The target is flavin reductase from Micromonospora.

Target sequence: MADAVIHAPTRPTWLCRACGSPWPCLTRKRQLKVLFQCDAVRMRRHLVRYLADASADLGESSTRQLTERLLGWCDRPLPRPP

Starting nanobody, numbered sequentially along the chain: EVQLVESGGGLVQPGGSLRLSCAASGRTSGIITMGWYRQAPGKGRELVAGIDVGEGGTGYADSVKGRFTISRDNAKNTLYLQMNSLRPEDTAVYYCAFEESGGPSSDHAFFDYWGQGTLVTVSS

Folding the sequences together gives this model.
Amino acid sequence: MADAVIHAPTRPTWLCRACGSPWPCLTRKRQLKVLFQCDAVRMRRHLVRYLADASADLGESSTRQLTERLLGWCDRPLPRPP
Amino acid sequence: EVQLVESGGGLVQPGGSLRLSCAASGRTSGIITMGWYRQAPGKGRELVAGIDVGEGGTGYADSVKGRFTISRDNAKNTLYLQMNSLRPEDTAVYYCAFEESGGPSSDHAFFDYWGQGTLVTVSS
């Protein structure tokens, strides 16, 4: 896949449009850390806007897991590229 | 809905400066982020500078911090990138990109709009 897109999620699957990984993918996480200067509060505030839509699309049976997926990484260092 | 046109690229010597512009037209009311990405030959696109429209904060990749400044002029619908102290490794095609929220009923969580790119070459 070309790297021409922002690594945006597709709905209703919430896979990354560019790489196919569950969104947010590692590339998008790196972009967000740049955009918000690693400020976890600001990143979570930005991402929480998607939580309701993702929960509705993927089913609400695992809200804790979905919250961890979308928001839980914001205050942690990201894995180094291989 | 949103059309982006970059300008301001060119050939410049190391240590020089350039100012890139991204003129936006169309409906911009739903835009949530704006950014400059660059793509060097044989590499992927990387976000070098971005603005969060909601809170107005800016962010920069470590490789450009202190040298590049992103700004916008809301009256002109224009995004800028001031690039100072340019280095050969800054050579790339620079793209502006806007993200628009898709809204509650959209098939997309958000939409991304891209310009055609403007080439910056830093070479002696």

All structures and binding effects described here come from computation rather than measurement.

On this prediction, E99Y with D112K would make binding much weaker. In the starting binder's CDR3, E99 forms a salt bridge with target R28, while D112 pairs with target R17, packs against I6 and hydrogen-bonds to its backbone. The variant cannot be placed reliably on the target. Removing both acids and putting a lysine near the arginines is a likely cause.

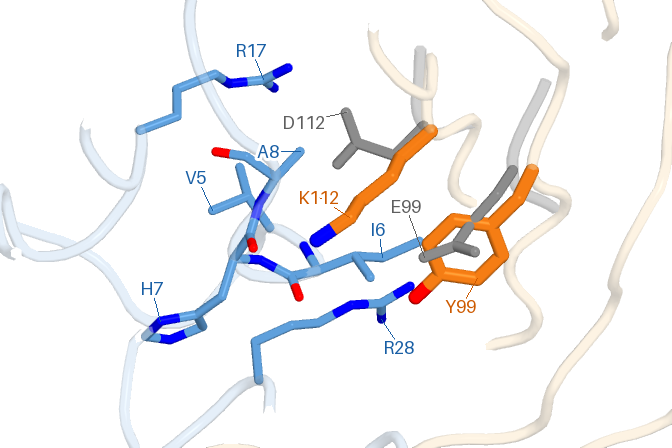
E99Y and D112K laid onto the earlier pose near target I6, R17 and R28, with old side chains gray, new ones orange and target residues blue. Here and below, any dashes link polar atoms that lie close in one sampled model; the discussion ignores those that don't recur across predictions.

When introduced together, T33R and S106G severely impair predicted binding. T33 in CDR1 rests against target L35, and S106 in CDR3 only grazes target R11. No dependable binding arrangement emerges. A long, charged arginine may suit the leucine surface poorly, though the glycine could also contribute.

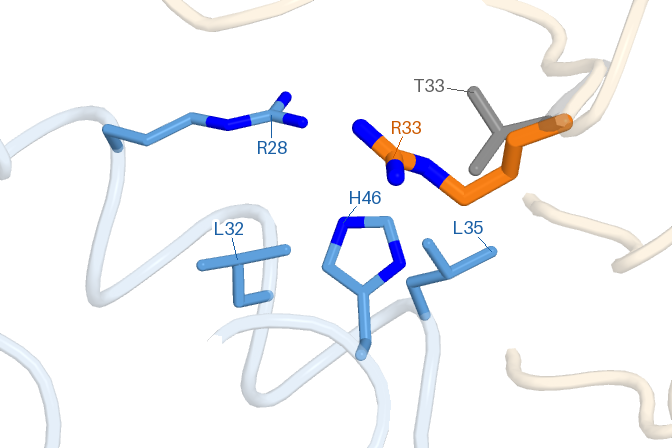
T33R laid onto the earlier pose near target R28, L35 and H46.

The variant with G57A and D112N has lower predicted affinity than the working design, and its placement is uncertain. G57 in CDR2 lies at the edge of target R42. Asparagine keeps roughly the shape of D112 but lacks the charge for a salt bridge with target R17, which may explain part of the loss.

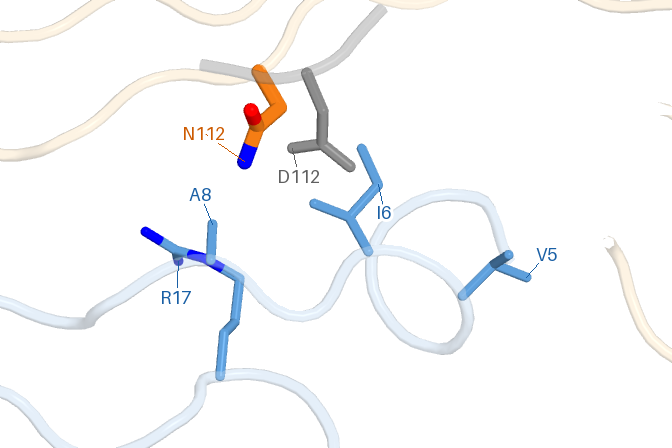
D112N near target I6, A8 and R17.

G50M is expected to weaken binding. G50 in CDR2 makes only faint contact with target L35, and the methionine version has no well-defined pose. Although methionine is chemically compatible with leucine, there may be too little room for it here.

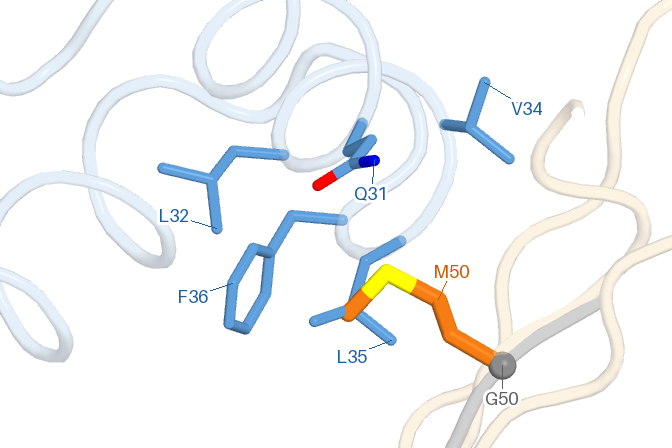
G50M laid onto the earlier pose near target V34, L35 and F36.

Introducing T33I and P104G greatly improves predicted binding. I33 keeps the packing against target L35 and extends it to H46. Isoleucine branches like threonine but has no hydroxyl, which plausibly suits this largely nonpolar spot. In CDR3, G104 brushes target R11, whereas the proline had no consistent contact. The two contributions cannot be separated, and both changes enter the working design.

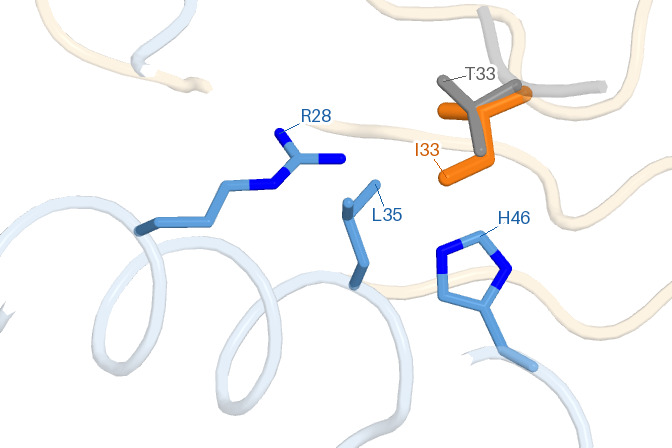
T33I near target R28, L35 and H46.

With S106N and D107Y, predicted affinity is similar to that of the working design. Both CDR3 positions previously just reached target R11. Y107 now packs against it, N106 loses touch, and binder F110 gains a backbone hydrogen bond to target R17. However, binder I33 loses target H46, and binder A109 loses target P9 and W14. The gains and losses appear to cancel, and neither change is kept.

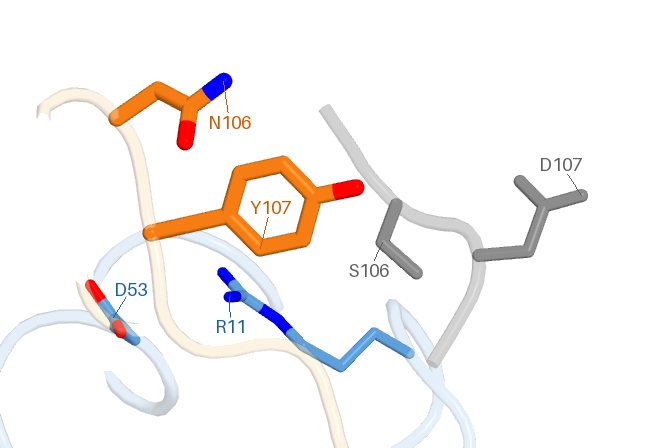
D107Y and S106N near target R11 and D53, with the old binder laid onto the new pose.

On this prediction, H108D with D112W would make binding weaker. Position 108 in CDR3 goes from slight contact with target R11 to a salt bridge with R17. W112 still packs against target I6 but gives up the aspartate's bridge to R17, and the binder's framework R45 loses target A4. Supplying the acid from another position does not seem to make up for these losses.

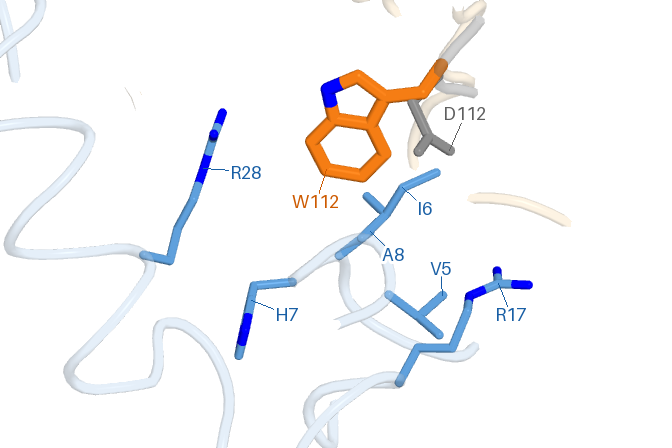
D112W near target I6, A8, R17 and R28.

Together, I33M and G104L sharply impair modelled binding. No trustworthy pose remains to preserve the packing of position 33 against target L35 and H46. Unbranched methionine may fit there less well, or leucine may restrict the loop near target R11 in a way glycine does not.

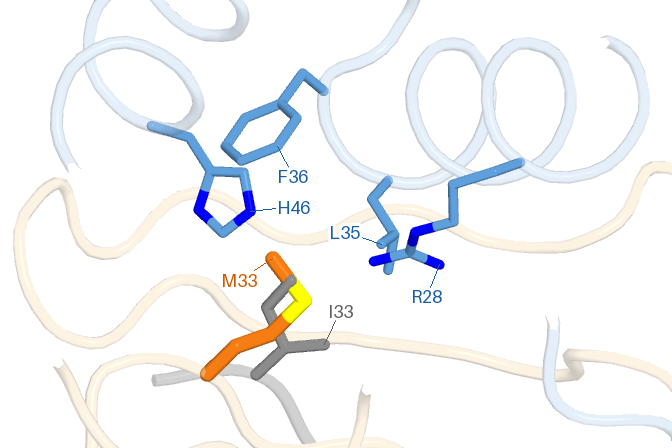
I33M near target L35, F36 and H46.

For G104S, predicted affinity is about level with the working design. Serine keeps the glancing contact with target R11 and adds an equally light one with D53. This peripheral position apparently tolerates a small polar side chain without benefiting from it, so G104 stays.

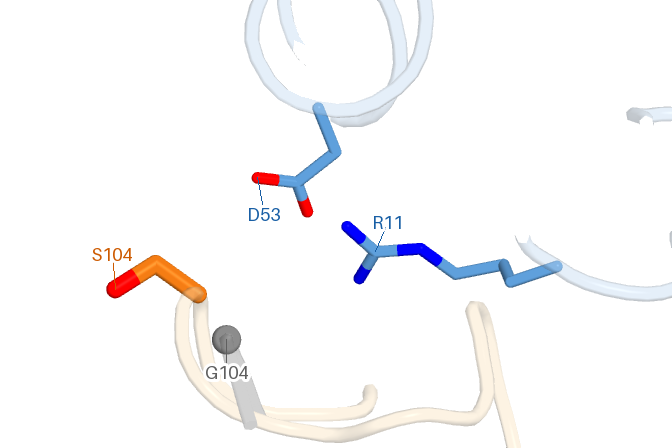
G104S near target R11 and D53.

G57M with G104D is predicted to make binding weaker. Where glycine hardly met target R42, M57 packs against F36, Q37 and R42, and binder K65 gains a hydrogen bond to target Q37. Meanwhile, binder D52 loses a salt bridge with target R42, and D104 drifts out of contact with target R11. The added packing may not be worth the lost charge pair, although either change could be responsible.

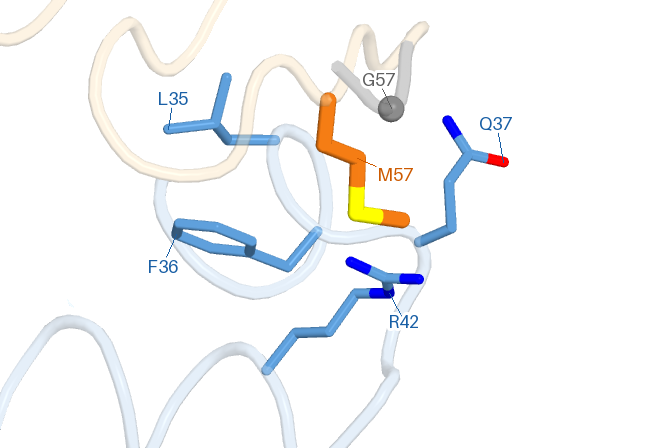
G57M near target F36, Q37 and R42.

When introduced into this binder, G57H and G59H strongly impair predicted binding. The two CDR2 glycines lightly touch the target, G57 at R42 and G59 at V34, L35 and Q37. The variant has no reliable placement, perhaps because two rings crowd a stretch where the binder's backbone runs close to the target.

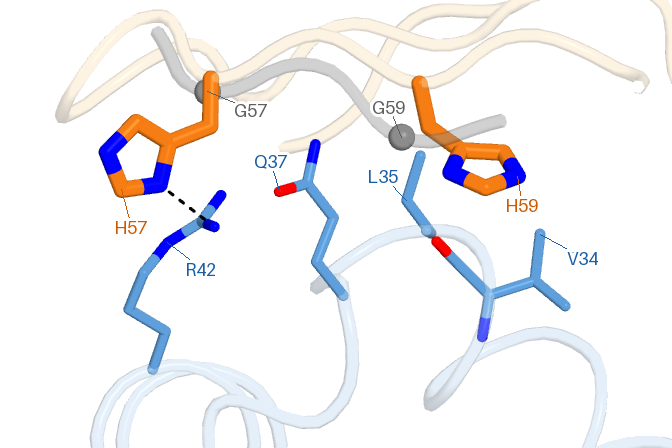
G57H and G59H near target V34, L35, Q37 and R42.

The variant carrying E55D and S106R has higher predicted affinity than the working design. In CDR2, E55 bridges to target R42 and R45, while the shorter D55 keeps only R42, and binder D52 loses its own bridge to that residue. R106, like the serine, only skims target R11. In the framework, binder Y37 and R45 gain packing against target V5, with R45 leaving A4. These contacts do not clearly explain the improvement. Both changes are carried forward.

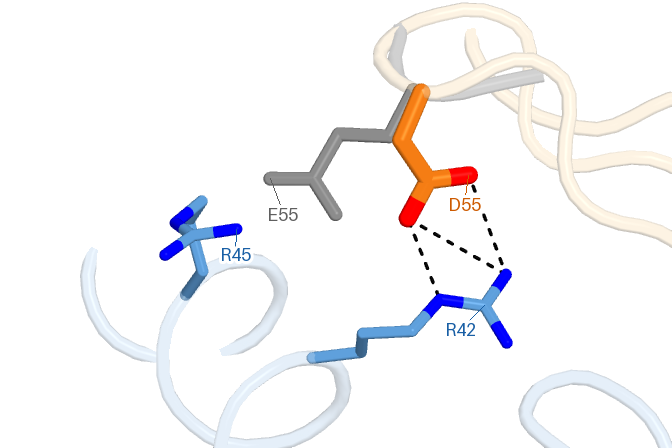
E55D near target R42 and R45.

On this prediction, I33L with E99M would make binding far weaker. The complex can no longer be modelled with confidence. Methionine might reproduce the packing of E99 against target I6, but it cannot form the salt bridge with R28. Leucine also branches differently from isoleucine, which may spoil the fit against target L35 and H46.

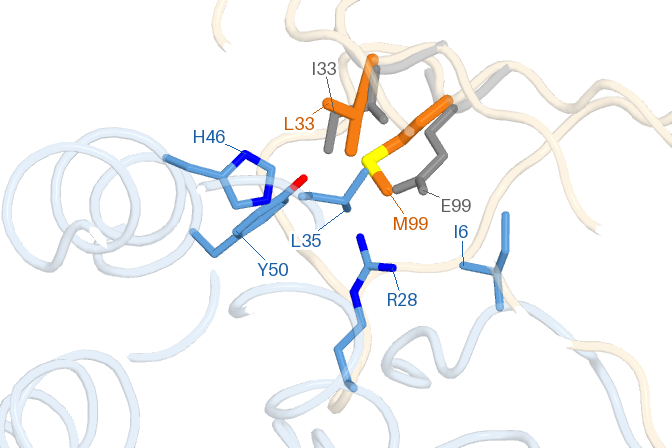
I33L and E99M laid onto the earlier pose near target I6, R28, L35 and H46.

Introducing G50E and E99N greatly impairs predicted binding and leaves the pose unresolved. N99 lacks the charge that pairs with target R28, and E50 puts an acid beside target L35, where methionine also fared poorly. Every replacement of E99 so far removes its charge and does badly, but each comes with a second change.

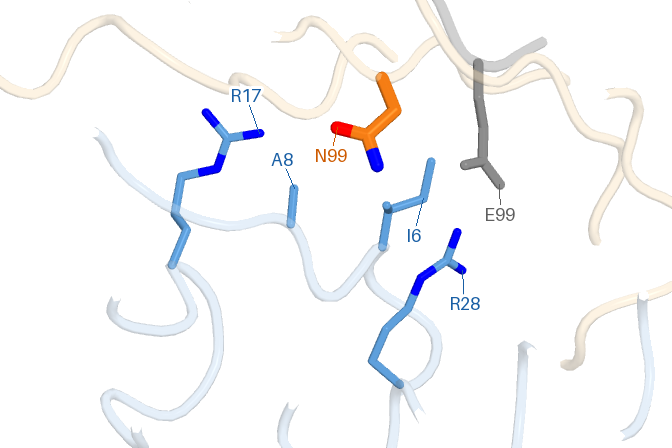
E99N near target I6, R17 and R28.

With R106Y and F110D, predicted affinity falls below that of the working design. Position 106 remains in marginal contact with target R11. F110 in CDR3 packs against target A8, P9 and Y50, whereas D110 keeps only the Y50 packing, adding a hydrogen bond to it and a backbone hydrogen bond to target R17. These polar contacts probably do not replace the ring's nonpolar coverage, though Y106 may share the blame.

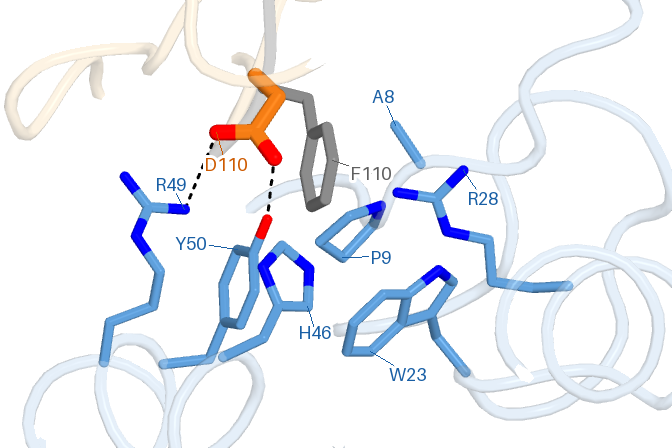
F110D near target A8, P9 and Y50.

D112W alone is expected to make binding much weaker. Tryptophan packs against target I6, A8 and R28, but the salt bridge with R17 disappears and the binder shifts. Binder E99 gains a hydrogen bond to target Y50, and binder F110 reaches target W14 and D53. In exchange, binder Y37 loses target V5 and I6, and E99 also loses I6. This single change suggests that a compact acid serves position 112 better than a large ring.

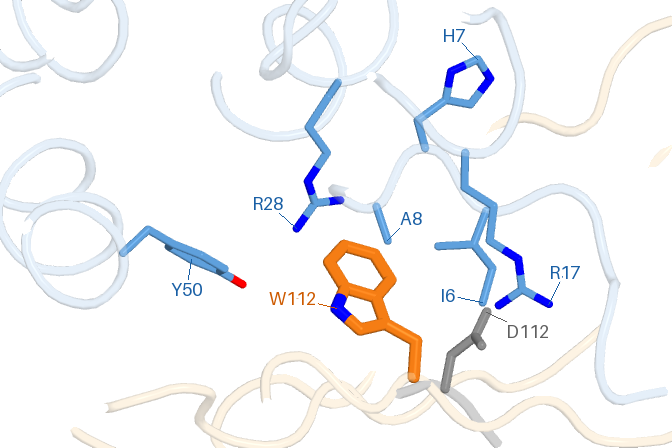
D112W near target I6, A8, R17 and R28.

When combined, I33F and S101A severely impair computed binding, and no convincing pose is found. Phenylalanine may be too bulky for the place I33 occupies against target L35 and H46. S101 in CDR3 has only slight contact with target R49 and Y50, so alanine seems the milder change, though its effect is not isolated.

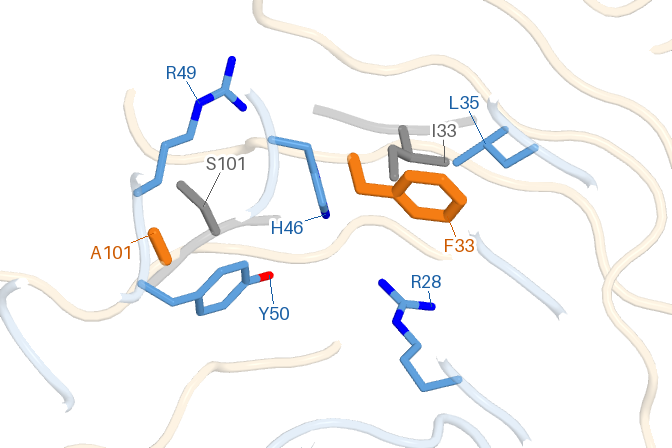
I33F and S101A near target L35, H46, R49 and Y50.

The S101Y variant has higher predicted affinity than the working design. Tyrosine turns the faint contact with target R49 and Y50 into packing and hydrogen-bonds to target D53. Its ring and hydroxyl appear well matched to this part of the helix. Backbone hydrogen bonds also appear from binder G57 and T58 to target R42, and from binder H108 to target R11, while binder A109 loses target P9. S101Y joins the working design.

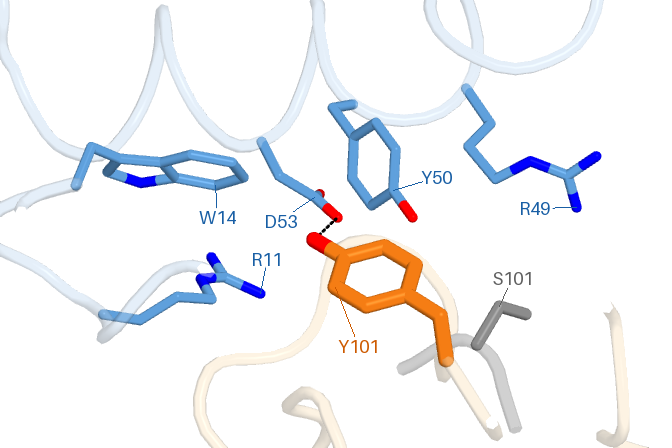
S101Y near target R49, Y50 and D53.

On this prediction, S105G with H108G would leave binding about the same. Position 105 in CDR3 has no lasting target contact with either residue. G108 only brushes target R11, where H108 made a backbone hydrogen bond, which suggests that this bond contributes little. Neither change is adopted.

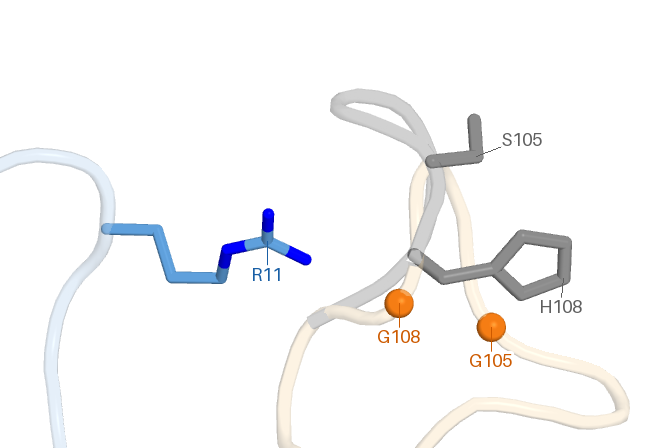
H108G and S105G near target R11.

The best design overall carries T33I, E55D, S101Y, P104G and S106R. It has a confidently modelled interface and is predicted to bind much more strongly than the starting nanobody.

Final sequence: EVQLVESGGGLVQPGGSLRLSCAASGRTSGIIIMGWYRQAPGKGRELVAGIDVGDGGTGYADSVKGRFTISRDNAKNTLYLQMNSLRPEDTAVYYCAFEEYGGGSRDHAFFDYWGQGTLVTVSS

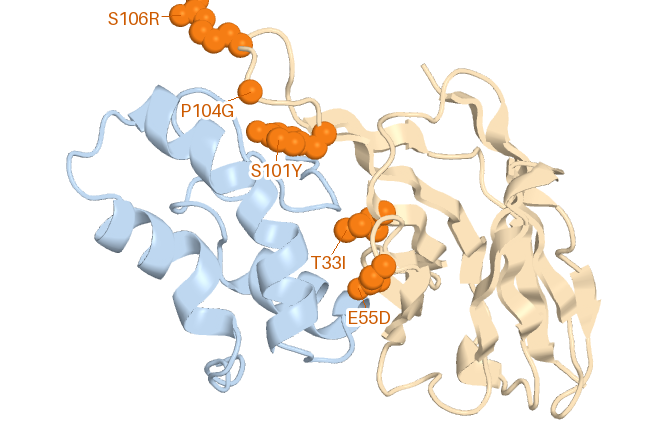
The final complex, with the target pale blue, the binder pale orange and side chains that differ from the start as orange spheres.

The predictions favor a binder that meets this target's arginines with acids: E99 for target R28, D112 for target R17 and D55 for target R42. Around these charge pairs, they favor nonpolar packing. Binder Y37 and W114 cover target V5 and I6, binder F110 covers target I6, A8 and R17, and binder L47 lies against target Q31, V34 and L35.

Position 33 does best with isoleucine against target L35, F36 and H46. Variants with arginine, methionine, leucine or phenylalanine there all fare badly, although each contains another change. Position 101 benefits from tyrosine, which packs against target R49 and Y50 and reaches D53 with its hydroxyl.

The predictions argue against removing the acids at binder positions 99 and 112, replacing the ring at 110 with an acid, or enlarging the CDR2 glycines at 50, 57 and 59. Only positions 50 and 112 have single changes to support this. Binder positions 104 to 108 are more forgiving, but extra contacts with target R11 show no clear benefit to predicted affinity.